The target is an Arc/MetJ-type ribbon-helix-helix transcriptional regulator from Actinomycetes.

Target sequence: MTDMRRISVLLPADVVAAIEKLTNDVPQFVAETVADRVRTETDASRVRRQLLREELDRYEEEHGAFTEEELDAARTRIHQALTGDP

Starting minibinder sequence: MSSKEKEKLVEIIEKLLNDLKDIIDNTSDKEAIYSILEQIIKVFKNGHNAFPDVPIMIKVFMDIMEEGDDLDKFLAVLKSLAKLLEELLKKLKN

Computed backbone of the complex, before any changes:
Amino acid sequence: MTDMRRISVLLPADVVAAIEKLTNDVPQFVAETVADRVRTETDASRVRRQLLREELDRYEEEHGAFTEEELDAARTRIHQALTGDP
Amino acid sequence: MSSKEKEKLVEIIEKLLNDLKDIIDNTSDKEAIYSILEQIIKVFKNGHNAFPDVPIMIKVFMDIMEEGDDLDKFLAVLKSLAKLLEELLKKLKN
Repeated sequence: MTDMRRISVLLPADVVAAIEKLTNDVPQFVAETVADRVRTETDASRVRRQLLREELDRYEEEHGAFTEEELDAARTRIHQALTGDP
Repeated sequence: MSSKEKEKLVEIIEKLLNDLKDIIDNTSDKEAIYSILEQIIKVFKNGHNAFPDVPIMIKVFMDIMEEGDDLDKFLAVLKSLAKLLEELLKKLKN
């Protein structure tokens, strides 16, 4: 069973009126719609991440795995960007 | 690589670099980040023998994502990739 938490939100009055035309239970409609949107966004992000991982795997199959030296050089470049060093 | 192919690649990299800079300046949207990385890896798959540093940076990005959602680290990777693309443009134009 999923733990439930209450939040409060303000919606534009015209949006609330539109929801009332669609359902007799506005809070339930909002809760279900937000849950569906979160699931959709989470699924889309997962799919794109999986596709990118597959492209990288394919690259490594063709050219050999990246060495730890190459990966460490890339991590160093990223670390320099995080610290703002030139 | 022929002169014509180099000119096309320069145009593509310039477009990707501009889009990447816009994402760095204007978004915390992970979907936009994944989208630009997909575009970049697709371009460099065909030239991968010449430009292996790009796939390596994207590999490190994927490893960082497994550690959690740290937007500062995501932006650091994007900034490092933009710098790498600028370096490649200088080499291709010279």

None of these binders has been made or tested, so every structure and binding outcome here is a prediction.

Is Ile41→Leu + Ile58→Gln + Val77→Trp in the starting binder favourable or unfavourable for binding?

Result: Unfavourable, by prediction, and the variant cannot be placed reliably on the target. In the parent, the best design so far, Ile41 touches target Leu56, Ile58 touches target Leu52 and Leu56, and Val77 meets target Ile78. A polar glutamine or a bulky tryptophan may disrupt these hydrophobic contacts, but no single edit can be blamed.

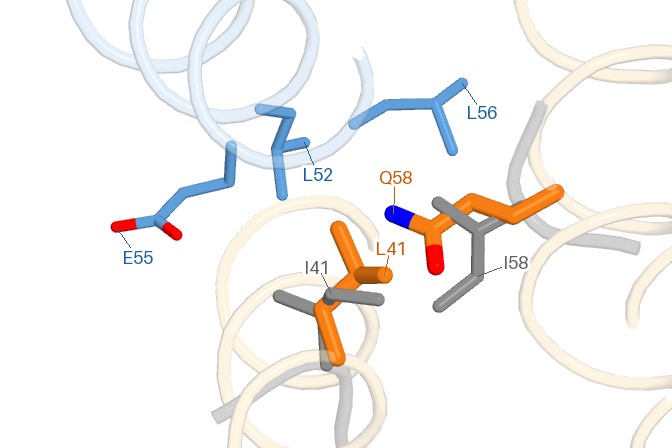
Ile41→Leu and Ile58→Gln near target Leu52, Glu55 and Leu56, with old side chains gray, new ones orange and target residues blue. Only one of the repeated predictions is pictured each time, with dashes for its possible hydrogen bonds; the text counts only contacts that most of the models share.

What does Lys59→Ala + Met62→His + Ser80→Tyr do to the strength of the complex?

Result: It is predicted to weaken it, again leaving no dependable binding arrangement. The parent's Lys59 forms a salt bridge with target Glu60, Met62 nestles among target Arg49, Leu52, Arg53 and Leu56, and Ser80 hydrogen-bonds to the backbone of target Arg77. Losing the charge, adding polarity at 62 or crowding position 80 could each contribute.

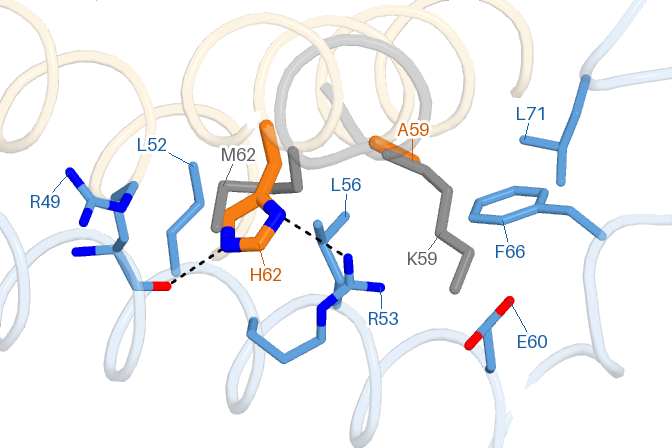
Met62→His and Lys59→Ala with target Leu52, Leu56, Glu60 and their neighbours.

How does predicted affinity change with Glu38→Gln?

Result: It holds steady, and the parent stays. The salt bridge to target Arg48 becomes a hydrogen bond, while the binder's Met57 loses target Ala74 and its Met65 loses target Arg49. A neutral polar partner for Arg48 seems sufficient at this position.

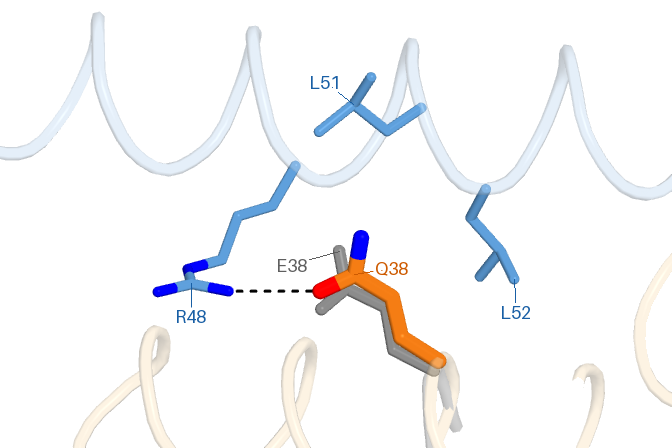
Glu38→Gln beside target Arg48, Leu51 and Leu52.

Would you call the Pro55→Leu variant a stronger or weaker binder?

Result: Much stronger, as modelled, and it becomes the parent. Proline touched target Tyr59 and Phe66, whereas leucine lies against target Leu56 and Tyr59. Nearby, the binder's Glu38 gains contact with target Leu52 as its Ile58 loses it. Leucine probably fills this hydrophobic patch better, and it also supplies the backbone NH that proline lacks, which may steady the binder's third helix.

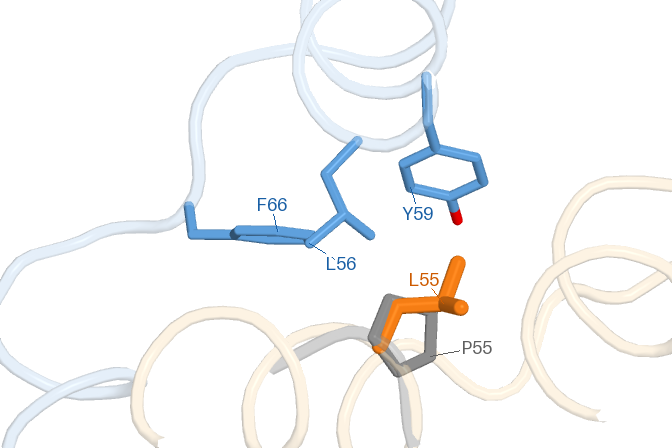
Pro55→Leu among target Leu56, Tyr59 and Phe66.

Could Lys30→Arg + Ile41→Phe weaken the interaction with the target?

Result: Yes, it is predicted to, so both edits are dropped. Arg30 only grazes target Ser45, to which lysine made a hydrogen bond. Phe41 keeps target Leu52 and Leu56 and adds Glu55 and Tyr59, but the binder's Leu55 comes away from target Leu56 and its Tyr34 loses a hydrogen bond to target Arg49. The larger ring may gain its contacts at its neighbours' expense.

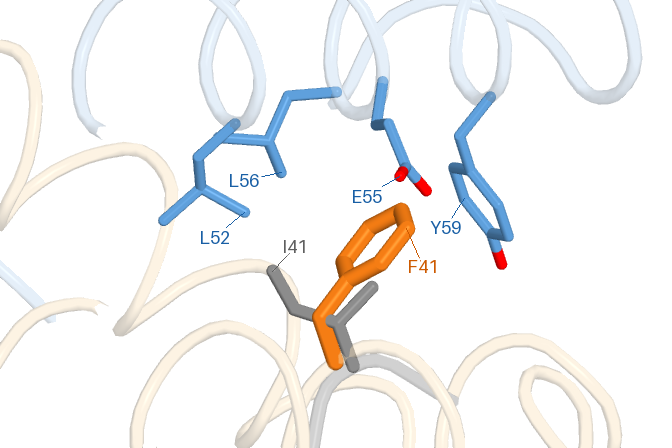
Ile41→Phe with target Leu52, Glu55, Leu56 and Tyr59.

Does Ile41→Leu + Ile56→Asn + Ala76→Leu leave the target bound more firmly than the parent does?

Result: No, less firmly in the prediction. Asn56 gives up isoleucine's contact with target Leu71, and Leu76 keeps target Leu82 but loses Ala81. Leu41 adds target Glu55, while the binder's Leu55 again parts from target Leu56. An amide is plausibly a poor match for the oily surface at Leu71, though the three edits cannot be separated.

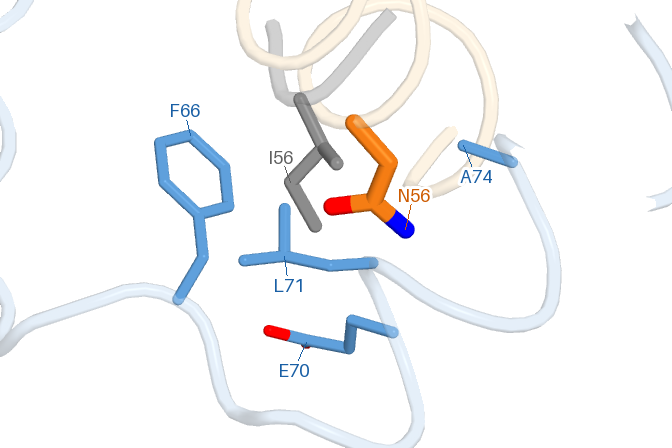
Ile56→Asn near target Phe66, Glu70, Leu71 and Ala74.

Does Leu55→Ser + Met65→Phe help or hinder binding?

Result: It is predicted to hinder it severely, and no trustworthy complex emerges. Serine is too small and polar to cover target Leu56 and Tyr59 as leucine did, which would fit the earlier gain from Pro55→Leu. Replacing the flexible Met65 with a rigid ring near target Arg49 may also play a part.

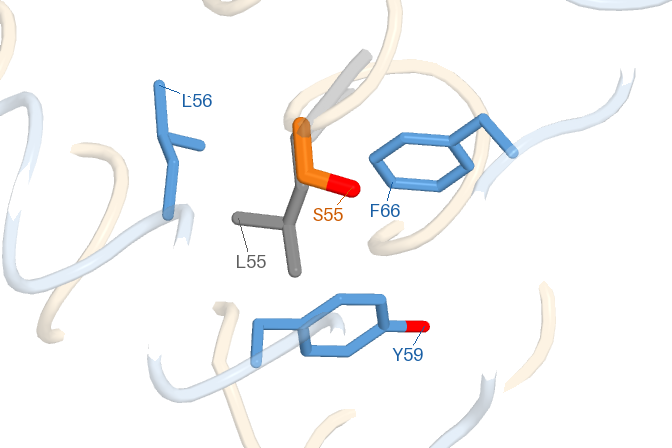
Leu55→Ser with target Leu56, Tyr59 and Phe66.

What effect does Pro52→Met have on the strength of the complex?

Result: Nothing notable is predicted, and the edit is not kept. Proline only brushed target Tyr59 and Phe66. Methionine settles against Phe66, while the binder's Val60 loses target Ala74. A little more hydrophobic contact here seems to buy no net gain.

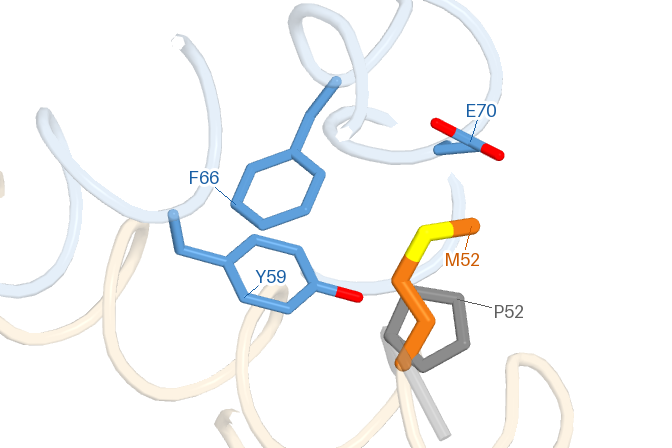
Pro52→Met near target Tyr59, Phe66 and Glu70.

Which way does predicted affinity move with Lys59→Phe + Lys83→Tyr?

Result: It falls. Phe59 touches target Leu56, Glu60, Phe66 and Leu71 but cannot form lysine's salt bridge with Glu60. Tyr83 gives up a hydrogen bond to the backbone of target Pro86, and the binder's Ser80 and Glu87 lose their polar links to target Arg77. The added aromatic surface apparently fails to repay these losses.

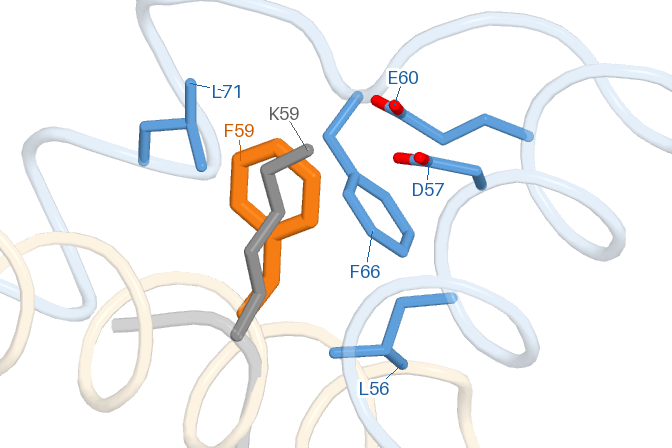
Lys59→Phe among target Leu56, Asp57, Glu60, Phe66 and Leu71.

If Met57→Leu were made, would the binder be stronger or weaker?

Result: Neither; it is predicted to be comparable, and Met57 stays. Leucine rests on the same target residues as methionine, namely Ala74, Arg77 and Ile78. This site appears to accept either medium-sized hydrophobic side chain.

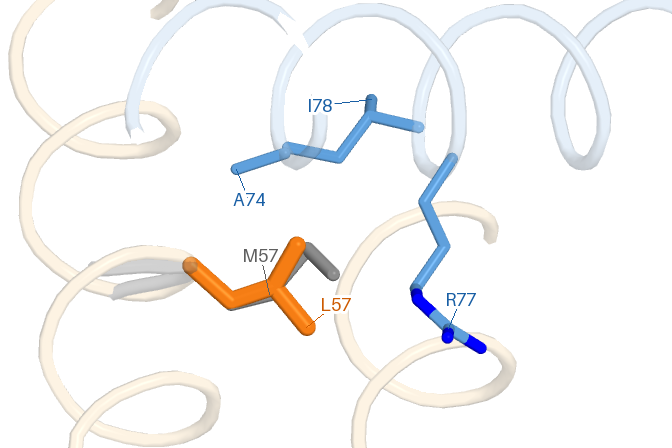
Met57→Leu against target Ala74, Arg77 and Ile78.

Could Leu84→Met loosen the hold on the target?

Result: That is unlikely, as modelled binding stays similar, and the parent is unchanged. Methionine leans on target Arg77, which leucine hardly reached, but the binder's Ser80 stops resting against that same arginine. One contact seems simply to replace another.

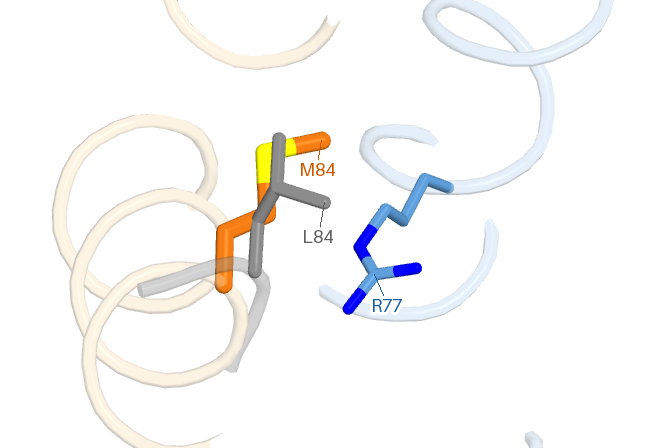
Leu84→Met beside target Arg77.

Is the target held more firmly than by the parent after Lys59→Gln + Glu66→Gln + Leu84→Met?

Result: No, it is predicted to be held less firmly. Gln59 touches target Leu56 and Phe66 but loses Leu71 and the salt bridge to Glu60. The binder's Glu66 had only slight contact with target Arg49 and Arg53, and Gln66 merely skims Arg49. Since Leu84→Met was neutral alone, suspicion falls on the two edits that remove charges.

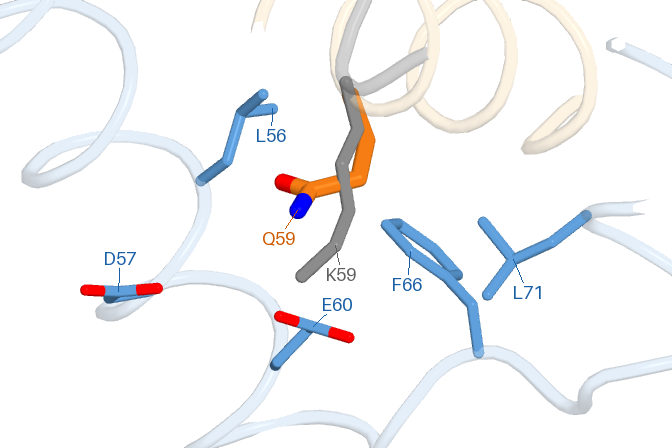
Lys59→Gln with target Leu56, Asp57, Glu60, Phe66 and Leu71.

Is Phe44→Tyr + Lys59→Ile favourable or unfavourable for binding?

Result: Strongly unfavourable in the prediction, with no reliable placement on the target. The binder's Phe44 had only a glancing contact with target Tyr59, while isoleucine at 59 removes the positive partner of target Glu60. Every variant so far with an uncharged residue at 59 has fared worse, which suggests the charge matters, although each carried other edits too.

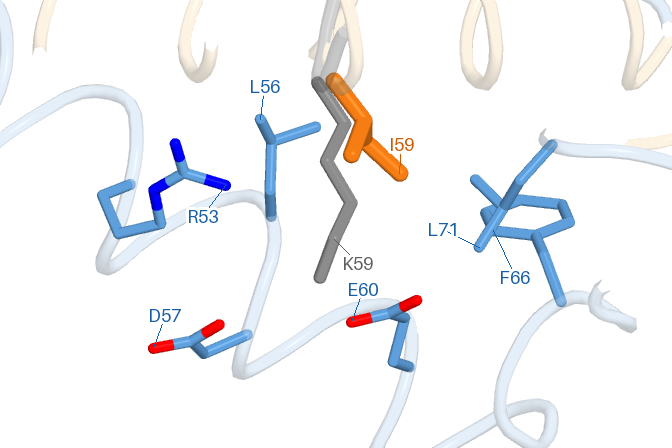
Lys59→Ile near target Asp57, Glu60, Phe66 and their neighbours.

What does Pro52→Arg + Ala76→Arg do to the strength of the complex?

Result: It is predicted to strengthen it, and both edits enter the parent. Arg52 lies along target Tyr59 and Phe66, hydrogen-bonds to the backbone of the target's His63, Gly64 and Ala65, and forms a salt bridge with target Glu70. Arg76 keeps target Leu82 but loses Ala81, and the binder's Val77 gains Leu82 as its Ser80 lets go of target Arg77.

Methionine at 52 also reached target Phe66 without benefit, so arginine's polar contacts are an attractive explanation. Arg76 may still share the credit.

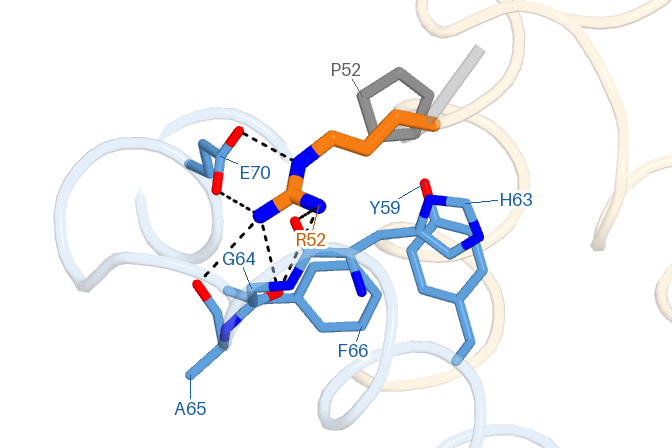
Pro52→Arg with target Tyr59, His63, Gly64, Ala65, Phe66 and Glu70.

What happens to predicted affinity with Ile58→Arg + Val60→Ala?

Result: It falls sharply, and the binding arrangement becomes uncertain. Val60 sat against target Ala74, Arg75 and Ile78, where alanine would probably leave a gap. Ile58 only just reached target Leu56, but arginine brings a charge to a hydrophobic neighbourhood and might disturb the binder's own fold. Either edit could be responsible.

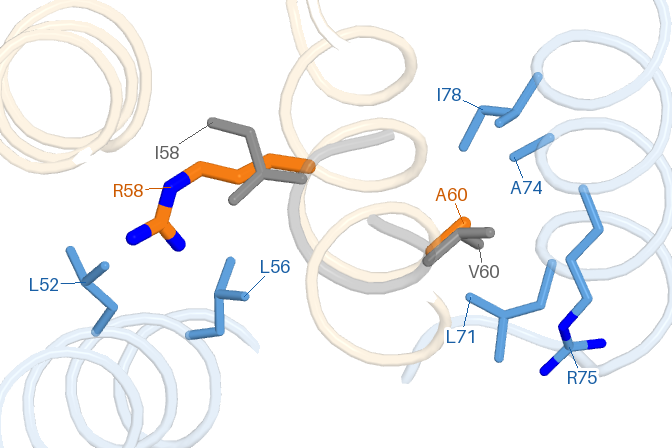
Val60→Ala and Ile58→Arg with target Leu56, Ala74, Arg75, Ile78 and their neighbours.

Would Lys45→Arg + Ile56→Val + Ser80→Gly give a stronger or weaker binder?

Result: Neither; the prediction is much as before, and none of the edits is retained. Arg45 preserves the salt bridge to target Glu55, and Val56 keeps target Phe66, Glu70 and Leu71. Ser80 has only faint contacts in this parent, so glycine has little to lose. Keeping the charge at 45 and the hydrophobic character at 56 seems to be enough.

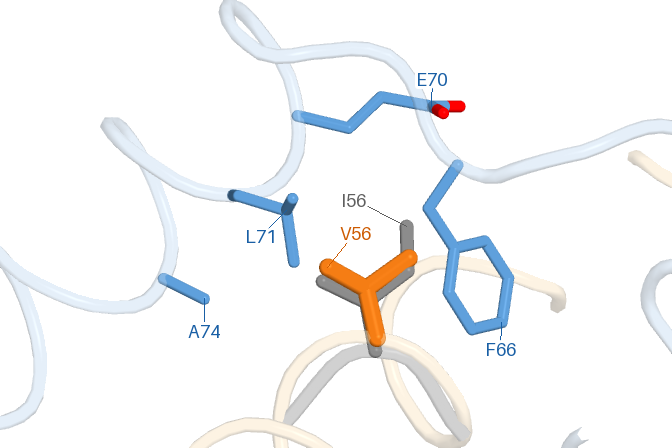
Ile56→Val beside target Phe66, Glu70, Leu71 and Ala74.

Could Glu38→Asp weaken the interaction with the target?

Result: Probably not; computed binding stays similar, and Glu38 remains. The shorter aspartate still touches target Leu52. Together with the earlier glutamine variant, this suggests that position 38 tolerates modest changes in both length and charge.

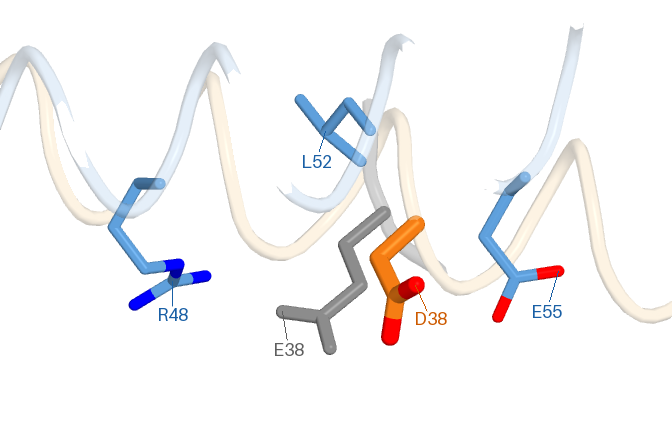
Glu38→Asp near target Arg48, Leu52 and Glu55.

Does Leu55→Trp + Lys83→Glu bind the target more firmly than the parent does?

Result: No, about as firmly by prediction, so the parent stands. Trp55 keeps target Leu56 and Tyr59 and adds Glu55 and Phe66, but the binder's Ile41 trades target Leu52 and Leu56 for Glu55. Position 83 stays at the fringe of target Arg77 with either charge. As with Phe41, a large ring seems to displace a neighbour in making its own contacts.

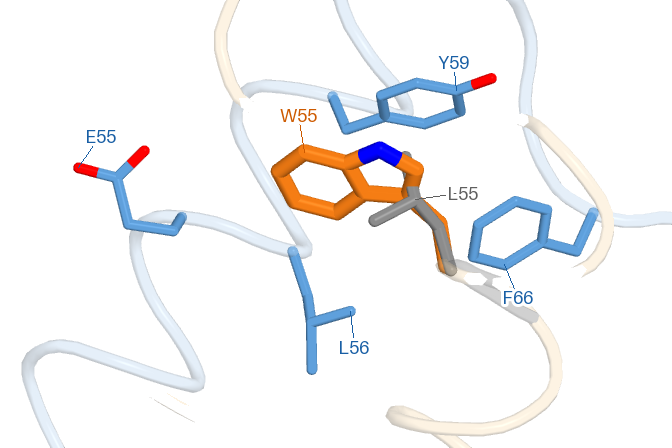
Leu55→Trp among target Glu55, Leu56, Tyr59 and Phe66.

Does Tyr34→Leu + Lys59→Arg + Met62→Leu help or hinder binding?

Result: It is predicted to help, and all three edits are carried forward. Arg59 keeps the salt bridge to target Glu60 and adds one to target Asp57, although, like lysine, it sits near the positive target Arg53. Leu62 matches methionine's contacts with target Arg49, Leu52 and Arg53. Leu34 still touches target Ser45, Arg48 and Arg49, but loses Leu52 and the hydrogen bond to Arg49. The added salt bridge is a plausible source of the gain, though no variant isolates it.

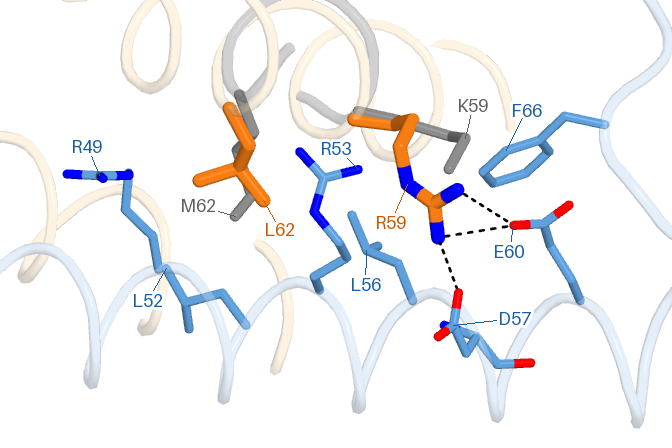
Lys59→Arg and Met62→Leu with target Arg49, Leu52, Asp57, Glu60 and their neighbours.

That variant is the best design overall, carrying Tyr34→Leu + Pro52→Arg + Pro55→Leu + Lys59→Arg + Met62→Leu + Ala76→Arg. It is predicted to bind far better than the starting design, and its interface is modelled with confidence.

Final sequence: MSSKEKEKLVEIIEKLLNDLKDIIDNTSDKEAILSILEQIIKVFKNGHNAFRDVLIMIRVFLDIMEEGDDLDKFLRVLKSLAKLLEELLKKLKN

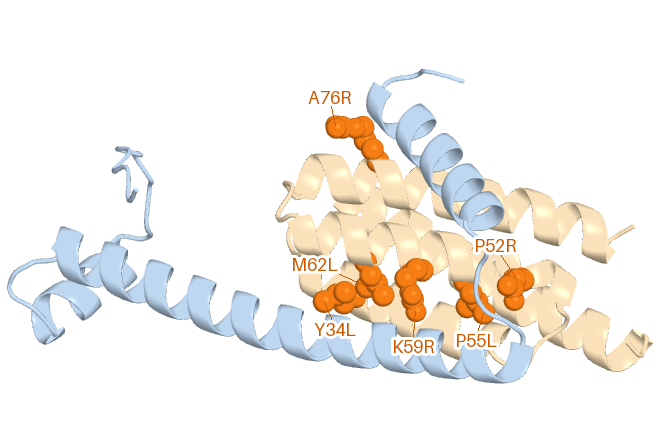
The whole final complex, with the target pale blue, the binder pale orange and side chains that differ from the start shown as orange spheres.

The predictions favor a binder that covers the target's hydrophobic surface with medium-sized aliphatic side chains, chiefly from its third helix. The clearest case is leucine at binder position 55, against target Leu56 and Tyr59. The binder's Ile41 and Leu62 cover target Leu52, isoleucine or valine at 56 meets target Phe66 and Leu71, and methionine or leucine at 57 joins Val60, Ile64 and Val77 around target Ile78.

Beside that surface, they favor long, positive side chains: arginine at binder position 59 for target Asp57 and Glu60, and arginine at 52 for target Glu70 and the backbone from His63 to Ala65. Both arrived alongside other edits, so their individual worth is inferred. Lysine or arginine at 45 suits target Glu55, and the binder's acidic Glu31, Asp63, Glu66 and Glu87 pair with target Arg48, Arg53, Arg49 and Arg77, respectively. Binder positions 38 and 84 tolerate conservative changes.

Judging mostly from combined edits, the predictions argue against removing the positive charge at binder position 59, putting polar residues at 55, 56, 58 or 62, and shrinking Val60. Aromatic bulk at 41 or 55 adds contacts but costs neighbouring ones, and neither variant carrying it improves predicted binding.